# Minibinder variants against an Anncaliia algerae Rho-GAP domain-containing protein

The target is a Rho-GAP domain-containing protein from Anncaliia algerae PRA339.

Target sequence: MNTVGPVTNSNAAEEYDFLDIKTQTYLRKKCANKYNNKGIINSFFDFINPFNHCLSYESKPKISPYIFKVIRYLIKEGTRTERIFDIPSNPYVTDGLCQLIKYNKEVDLSDFDIYTIANACKQYIREELDGLIPKDISVTLEKNIKKGNPLKDLEYLPFTLEHEKRILLIHLFTLFKKIDENSYFNGMTLKNIFICSAPSILPKIVQKNLRDFIPMTEILVNIYNLDFRYVPSKLIDN

Starting binder: SAEDALLLFKNIAPEDRLYIDVNEDGRLVEVPPPGGEDNPTDEQRAARAALFADATEVYDELAAAEQ

Computed backbone of the complex, before any changes:
Amino acid sequence: MNTVGPVTNSNAAEEYDFLDIKTQTYLRKKCANKYNNKGIINSFFDFINPFNHCLSYESKPKISPYIFKVIRYLIKEGTRTERIFDIPSNPYVTDGLCQLIKYNKEVDLSDFDIYTIANACKQYIREELDGLIPKDISVTLEKNIKKGNPLKDLEYLPFTLEHEKRILLIHLFTLFKKIDENSYFNGMTLKNIFICSAPSILPKIVQKNLRDFIPMTEILVNIYNLDFRYVPSKLIDN
Amino acid sequence: SAEDALLLFKNIAPEDRLYIDVNEDGRLVEVPPPGGEDNPTDEQRAARAALFADATEVYDELAAAEQ
């Protein structure tokens, strides 16, 4: 099957967001079939079903555009902050900022300490979005880890994600990269960043058994190393 | 590791808001939240107690295995 129209200027990979909708849909189905035999397919049919379309829209909040500005502020101002994402903050102030993010009510972030901003970011993702990795994908990851094959089909994960969550994850990982690059100043390695952020990135359904959840946090570094923006040619050609 | 587990447990779900540390004896203990009390409901208090018990069991097992 011809999966690519015009030849790109590079032989590397095409940027997913610039592909036409048919190619995007094809890739999402293909990756869902490889990684989760029912997850993305069910979500796709749920979306196009008129009854389920209404339920999905009403039951799933949209991602606040302000979260991207919050992450940008942390990239600029927080990457040298000692133990960023590791230090608890005042829960009432943090809840308040999380609500402002939820309702897209922009404020002067310099009025808040970095720990409050970082914790509000994590809290928004955890409470309002129930993580960035879909529930069914996360359950499959849990099963693969228990079967001793934690990396099985992980390469297909990036293009199973909803568009807005994939973009948010890219921004969050850019922040994490900057924090890790400054680990001499802030004391945070990528491993520690993911341990602190795993309860926010992964959905609550895989967090109920703490023993089962601990090894899932280790896989987040492998997920981080995947390409969420560019589609590998092997996914296009086969 | 026990240290990695402690770090993870400090970050578990905000409704439960588990505030913990390790005391001088190497045991997991609850600590006051920063900025003072968060006035938990009875349901939140019960959820925290259950989560703290689970976290303590896992932490103690990992710490013992590292001996």

All structures and effects described here come from prediction, with no binding measured.

## The binder's loop and first helix

The first candidate, P34->L + E37->K, is predicted to bind about as well as the starting design, which remains the incumbent. In the binder's loop, L34 keeps proline's contact with target P88 but loses S89. Position 37 hydrogen-bonds to target Y92 through its backbone, which may explain why reversing its charge is tolerated.

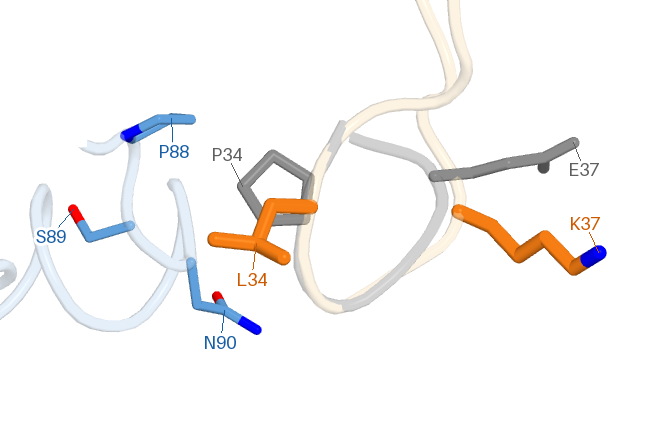
P34->L + E37->K near target P88, S89 and N90, with old side chains gray, new ones orange and target residues blue. Only one of the repeated predictions is pictured each time, with dashes for its possible hydrogen bonds; the discussion ignores those that don't recur across predictions.

E15->P + L51->M also leaves predicted binding essentially unchanged and is not kept. Proline in helix 1 gives up a salt bridge to target K204 but removes a negative charge near target E127, effects that may cancel. In helix 2, M51 rests against target L210 as leucine did.

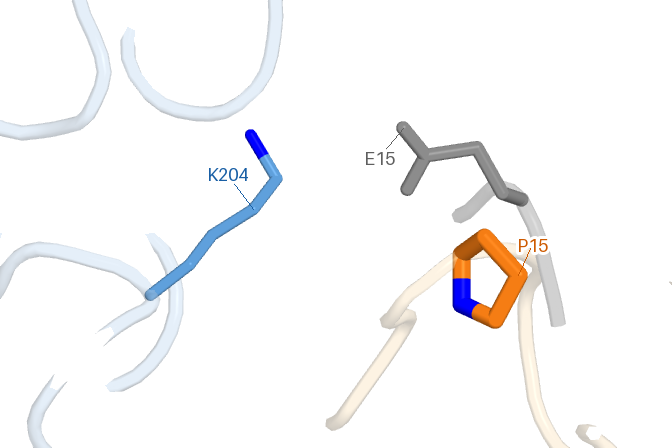
E15->P beside target K204.

A5->H + L8->E is predicted to bind far worse. A5 only grazes target I214, whereas L8 sits among target I195, P199, F213, I214 and T217. Burying a charge there is a likely cause, but the candidate has no reliable binding pose from which to read new contacts.

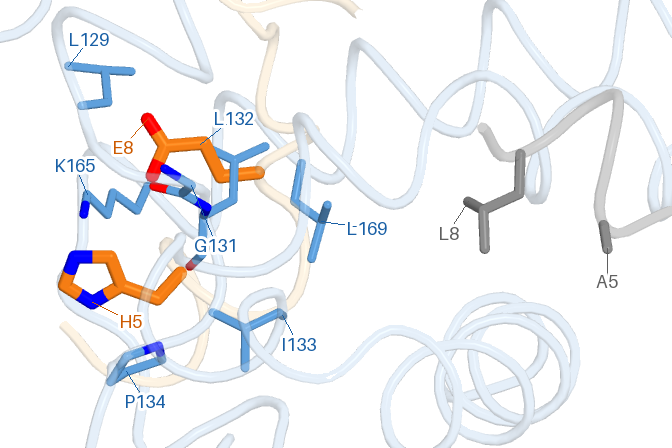
A5->H + L8->E laid onto the earlier design's pose, with target L129, G131, L132, I133, P134, K165 and L169.

## Contacts around target K191, L210 and R211

D4->Y + E57->Y is predicted to impair binding severely, again leaving the pose uncertain. In the incumbent, D4 in helix 1 pairs with target K191, and E57 in helix 2 with target R211. Neutral tyrosine can make neither salt bridge, though which loss matters more is unresolved.

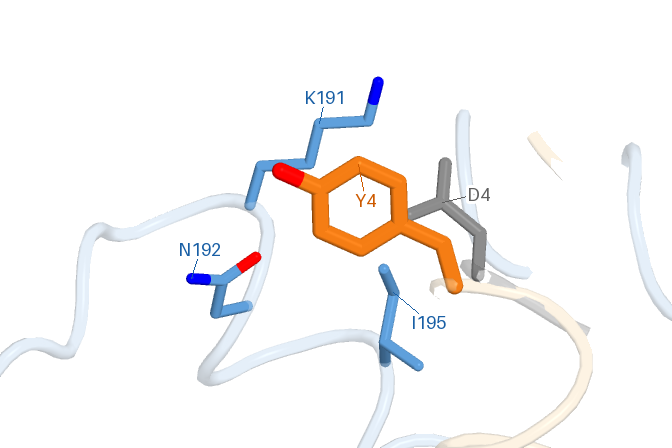
D4->Y beside target K191, N192 and I195.

Y19->Q + V58->I is predicted to bind better and becomes the incumbent. The larger I58 reaches target L210 as well as R211, while loop position 19 stays peripheral, skimming target P88. Binder I12 and P33 also gain contacts with target L210 and P91, respectively. Added packing may account for the gain.

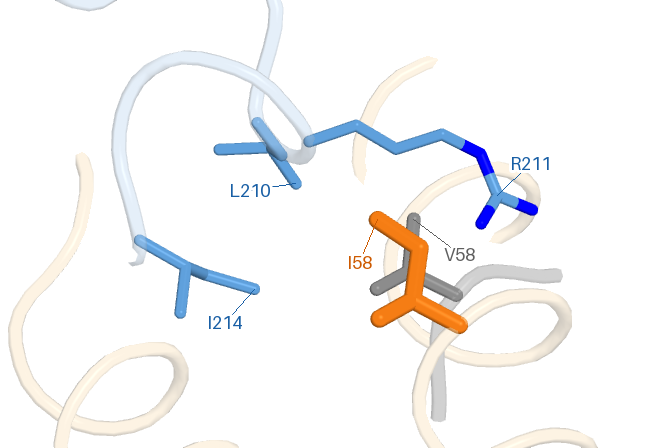
V58->I with target L210, R211 and I214.

With F9->L + P34->S, the binder is predicted to bind much worse. The smaller L9 in helix 1 keeps target L210 but loses I214, and S34 leaves target P88 and S89. Binder R17 and P33 also stop packing against target P91, suggesting that both the helix and the loop sit less snugly.

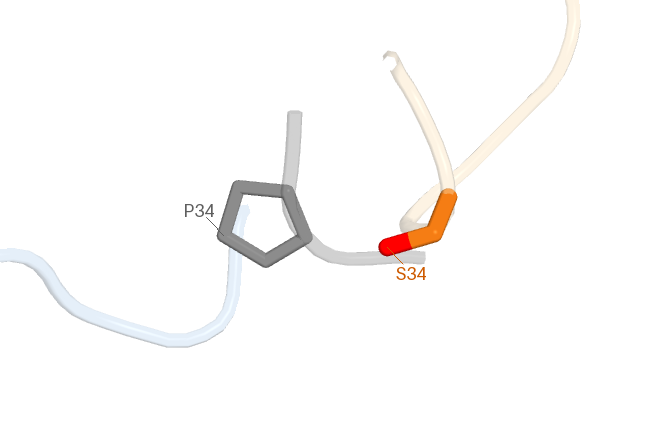
P34->S, with the old binder laid onto the new pose and no target residue close enough to draw.

## The end of helix 1

N11->Q + E15->F + A55->F is predicted to improve binding, and all three replacements are carried forward. Q11 keeps the hydrogen bond to target K122 and adds one to the backbone of target D86. F15 trades a salt bridge with target R126 for packing against Q123 and R126, and removes the like charge near E127. In helix 2, F55 lies against target L210, which alanine scarcely reached. Any of these could contribute.

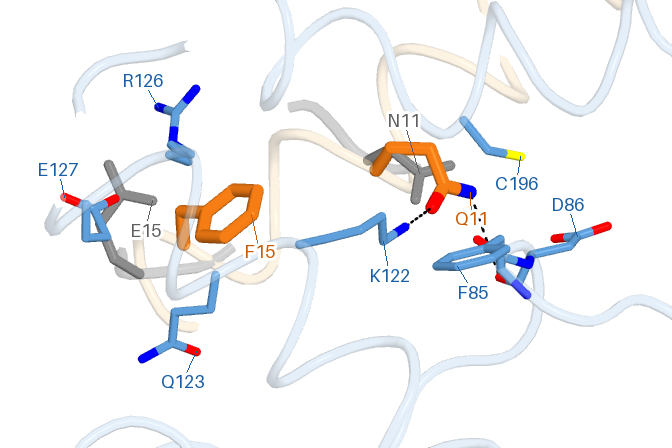
N11->Q + E15->F among target F85, D86, K122, Q123, R126, E127 and C196.

The candidate I12->K + R17->E is predicted to bind far worse. K12 retains the contact with target P199 and gains L210 and a hydrogen bond to Q207, but brings a charge into a largely nonpolar patch. In the loop, E17 loses arginine's salt bridge to target D95 and its packing on P91 and Y92, plausibly because the acids repel.

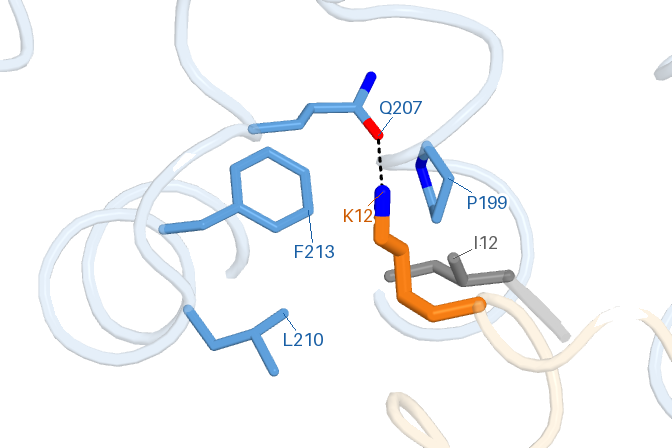
I12->K with target P199, Q207, L210 and F213.

## Helix 2 and neighboring positions

Q19->Y + I58->V is predicted to bind better and becomes the incumbent, restoring two starting residues. Y19 brushes target P88, S89 and P91, V58 contacts target L210 and R211 as isoleucine did, and binder I12 gains target F213. The contacts do not explain why the opposite change was favored earlier. The intervening replacements or variability in the prediction may be responsible.

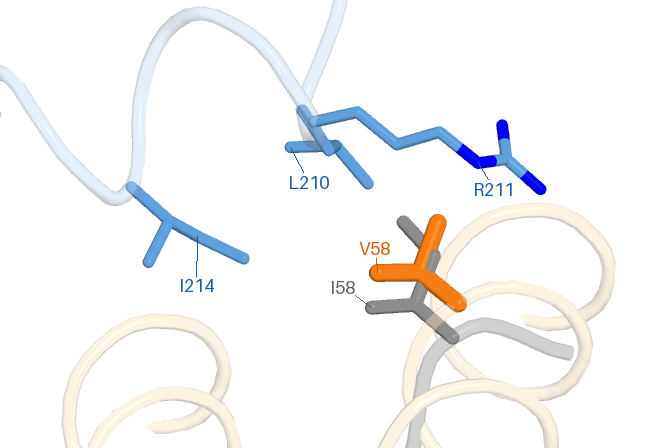
I58->V with target L210, R211 and I214.

F9->H + E61->V is predicted to impair binding and is set aside. The more polar H9 loses target I214 and only grazes L210, while V61 in helix 2 cannot keep the salt bridge to target R211. Either loss could explain the decline.

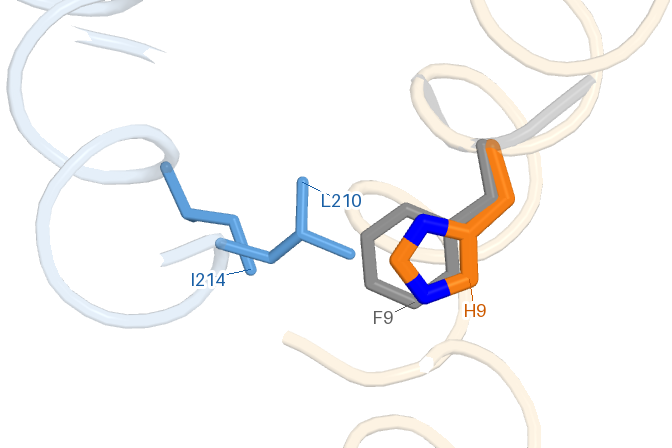
F9->H beside target L210 and I214.

A2->S + L62->V makes little difference to predicted binding, so the incumbent stands. Binder position 2 has no persistent target contact with either side chain, and V62 gives up only a marginal touch on target I214. Both appear to lie at the fringe of the interface.

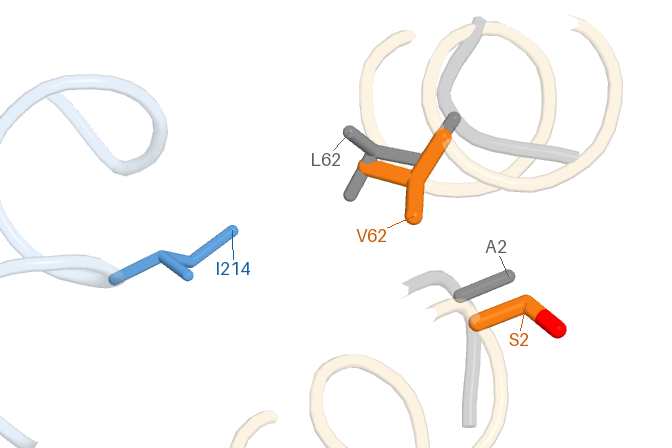
A2->S + L62->V, with target I214.

## The central face of helix 1 and its surroundings

Q11->F + I12->F + L62->Y is predicted to bind much worse. F12 extends beyond target P199 and F213 to R126, Q207 and L210, and Y62 settles against target I214. F11, however, packs against target K122 and P199 without glutamine's hydrogen bonds to D86 and K122. The extra contact apparently fails to offset those bonds, or the rings crowd the interface.

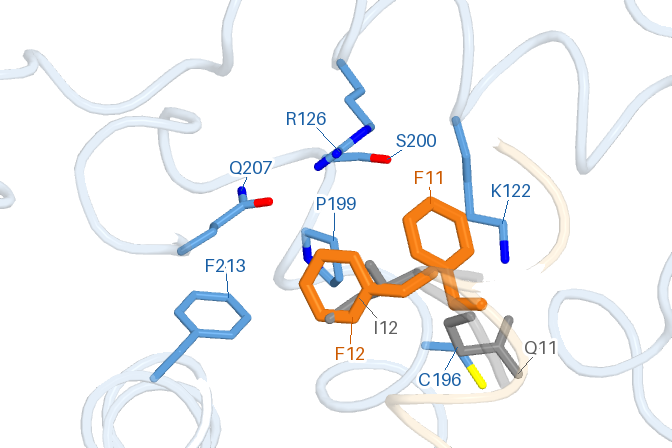
Q11->F + I12->F among target K122, R126, C196, P199, S200, Q207 and F213.

L7->F + F9->W + F55->V is also predicted to impair binding greatly. F7 adds target D86 to leucine's contacts with N192, I195 and C196. W9 and V55 both keep target L210, but W9 loses I214 despite its size, and binder D4 stops packing against target I195. The bulkier rings may shift helix 1.

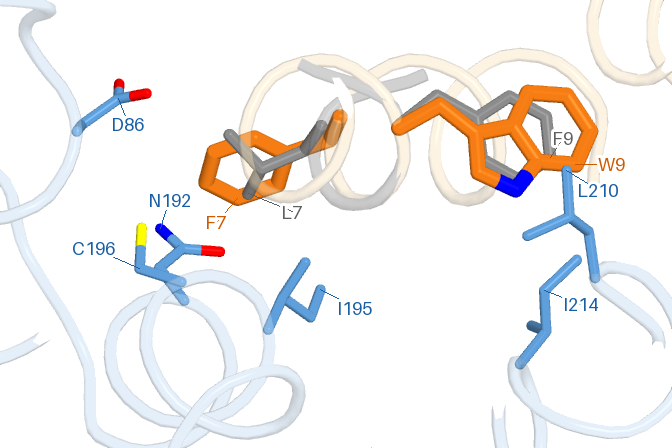
L7->F + F9->W with target D86, N192, I195, C196, L210 and I214.

For D4->V + Q11->L, the prediction is far worse binding. V4 loses the salt bridge to target K191, and L11 keeps target C196 but cannot hydrogen-bond to D86 or K122. Binder L7 also loses target N192 and C196, consistent with these polar contacts holding the helix in place.

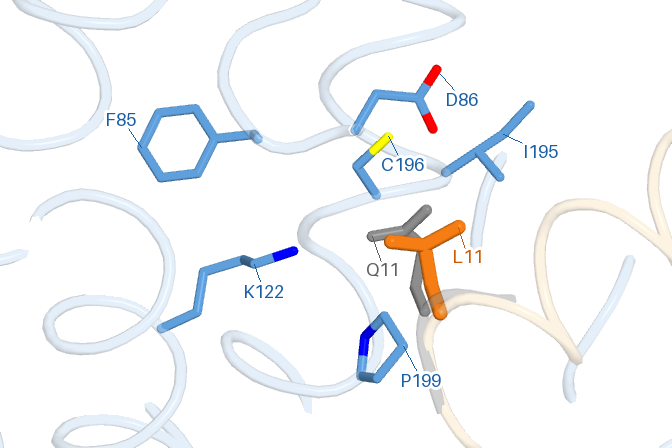
Q11->L among target F85, D86, K122, I195, C196 and P199.

L8->Y + G35->L is predicted to bind worse. In the loop, L35 packs against target P91 and Y92, where glycine made only fleeting contact. Y8 keeps target I195, P199 and F213 but loses I214 and T217, while binder F9 loses I214 and I12 loses F213. Tyrosine seems to fit this hydrophobic site less well than leucine.

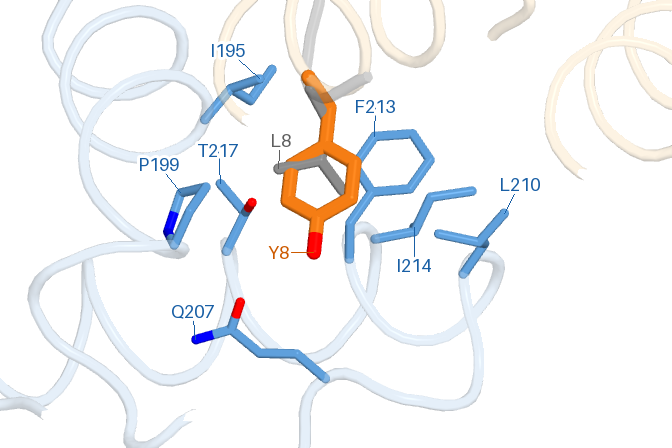
L8->Y with target I195, P199, Q207, L210, F213, I214 and T217.

F9->Y + F55->N + E61->A is predicted to bind far worse. Y9 loses target I214, and N55 puts a polar amide against target L210. Neither A61 nor the unchanged E57 forms a salt bridge to target R211, so the penalty may have several sources.

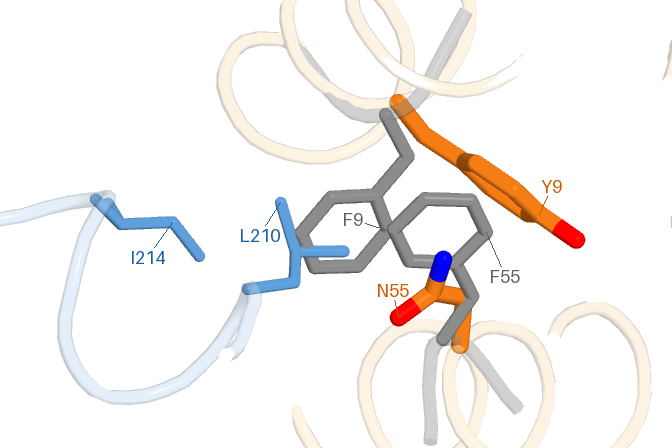
F9->Y + F55->N beside target L210 and I214.

Q11->N + E37->D is predicted to bind about as well as the incumbent and is not adopted. N11 hydrogen-bonds to target D86 and K122 and packs against C196, while loop position 37 still only grazes target Y92. Either amide thus seems adequate at 11, hinting that the earlier three-replacement gain owes more to F15, F55 or both.

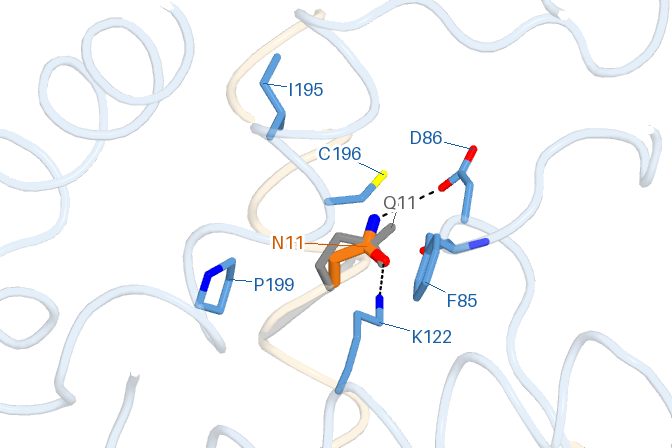
Q11->N among target F85, D86, K122, I195, C196 and P199.

## The whole interface

The best design differs from the start by N11->Q + E15->F + A55->F. It is predicted to bind far better, with a confidently modelled interface.

Final binder: SAEDALLLFKQIAPFDRLYIDVNEDGRLVEVPPPGGEDNPTDEQRAARAALFADFTEVYDELAAAEQ

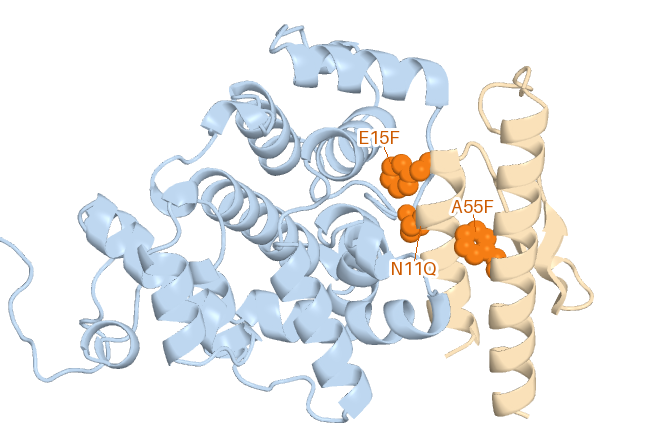
The final complex, with the target pale blue, the binder pale orange and side chains that differ from the start as orange spheres.

The predictions favor a closely fitted hydrophobic center, with binder L7, L8 and I12 along the target surface formed by I195, C196, P199, F213 and I214. Binder F9 bridges target L210 and I214, and every candidate that replaces it is predicted to bind worse, though always alongside other replacements. F55 and V58 add packing on target L210, and F15 lies against target Q123 and R126.

Around this center, the predictions favor complementary polar groups: an amide at binder position 11 for target D86 and K122, an acid at 4 for target K191, acids at 57 and 61 for target R211, and arginine at 17 for target D95. Binder positions 2 and 37 appear tolerant of the changes tried.

Because replacements were made in combination, individual effects remain inferences. On that basis, the predictions argue against charges at binder positions 8 and 12, larger rings at 7 through 9 or at 12, nonpolar side chains at 11, and giving up the salt bridges to target D95, K191 and R211.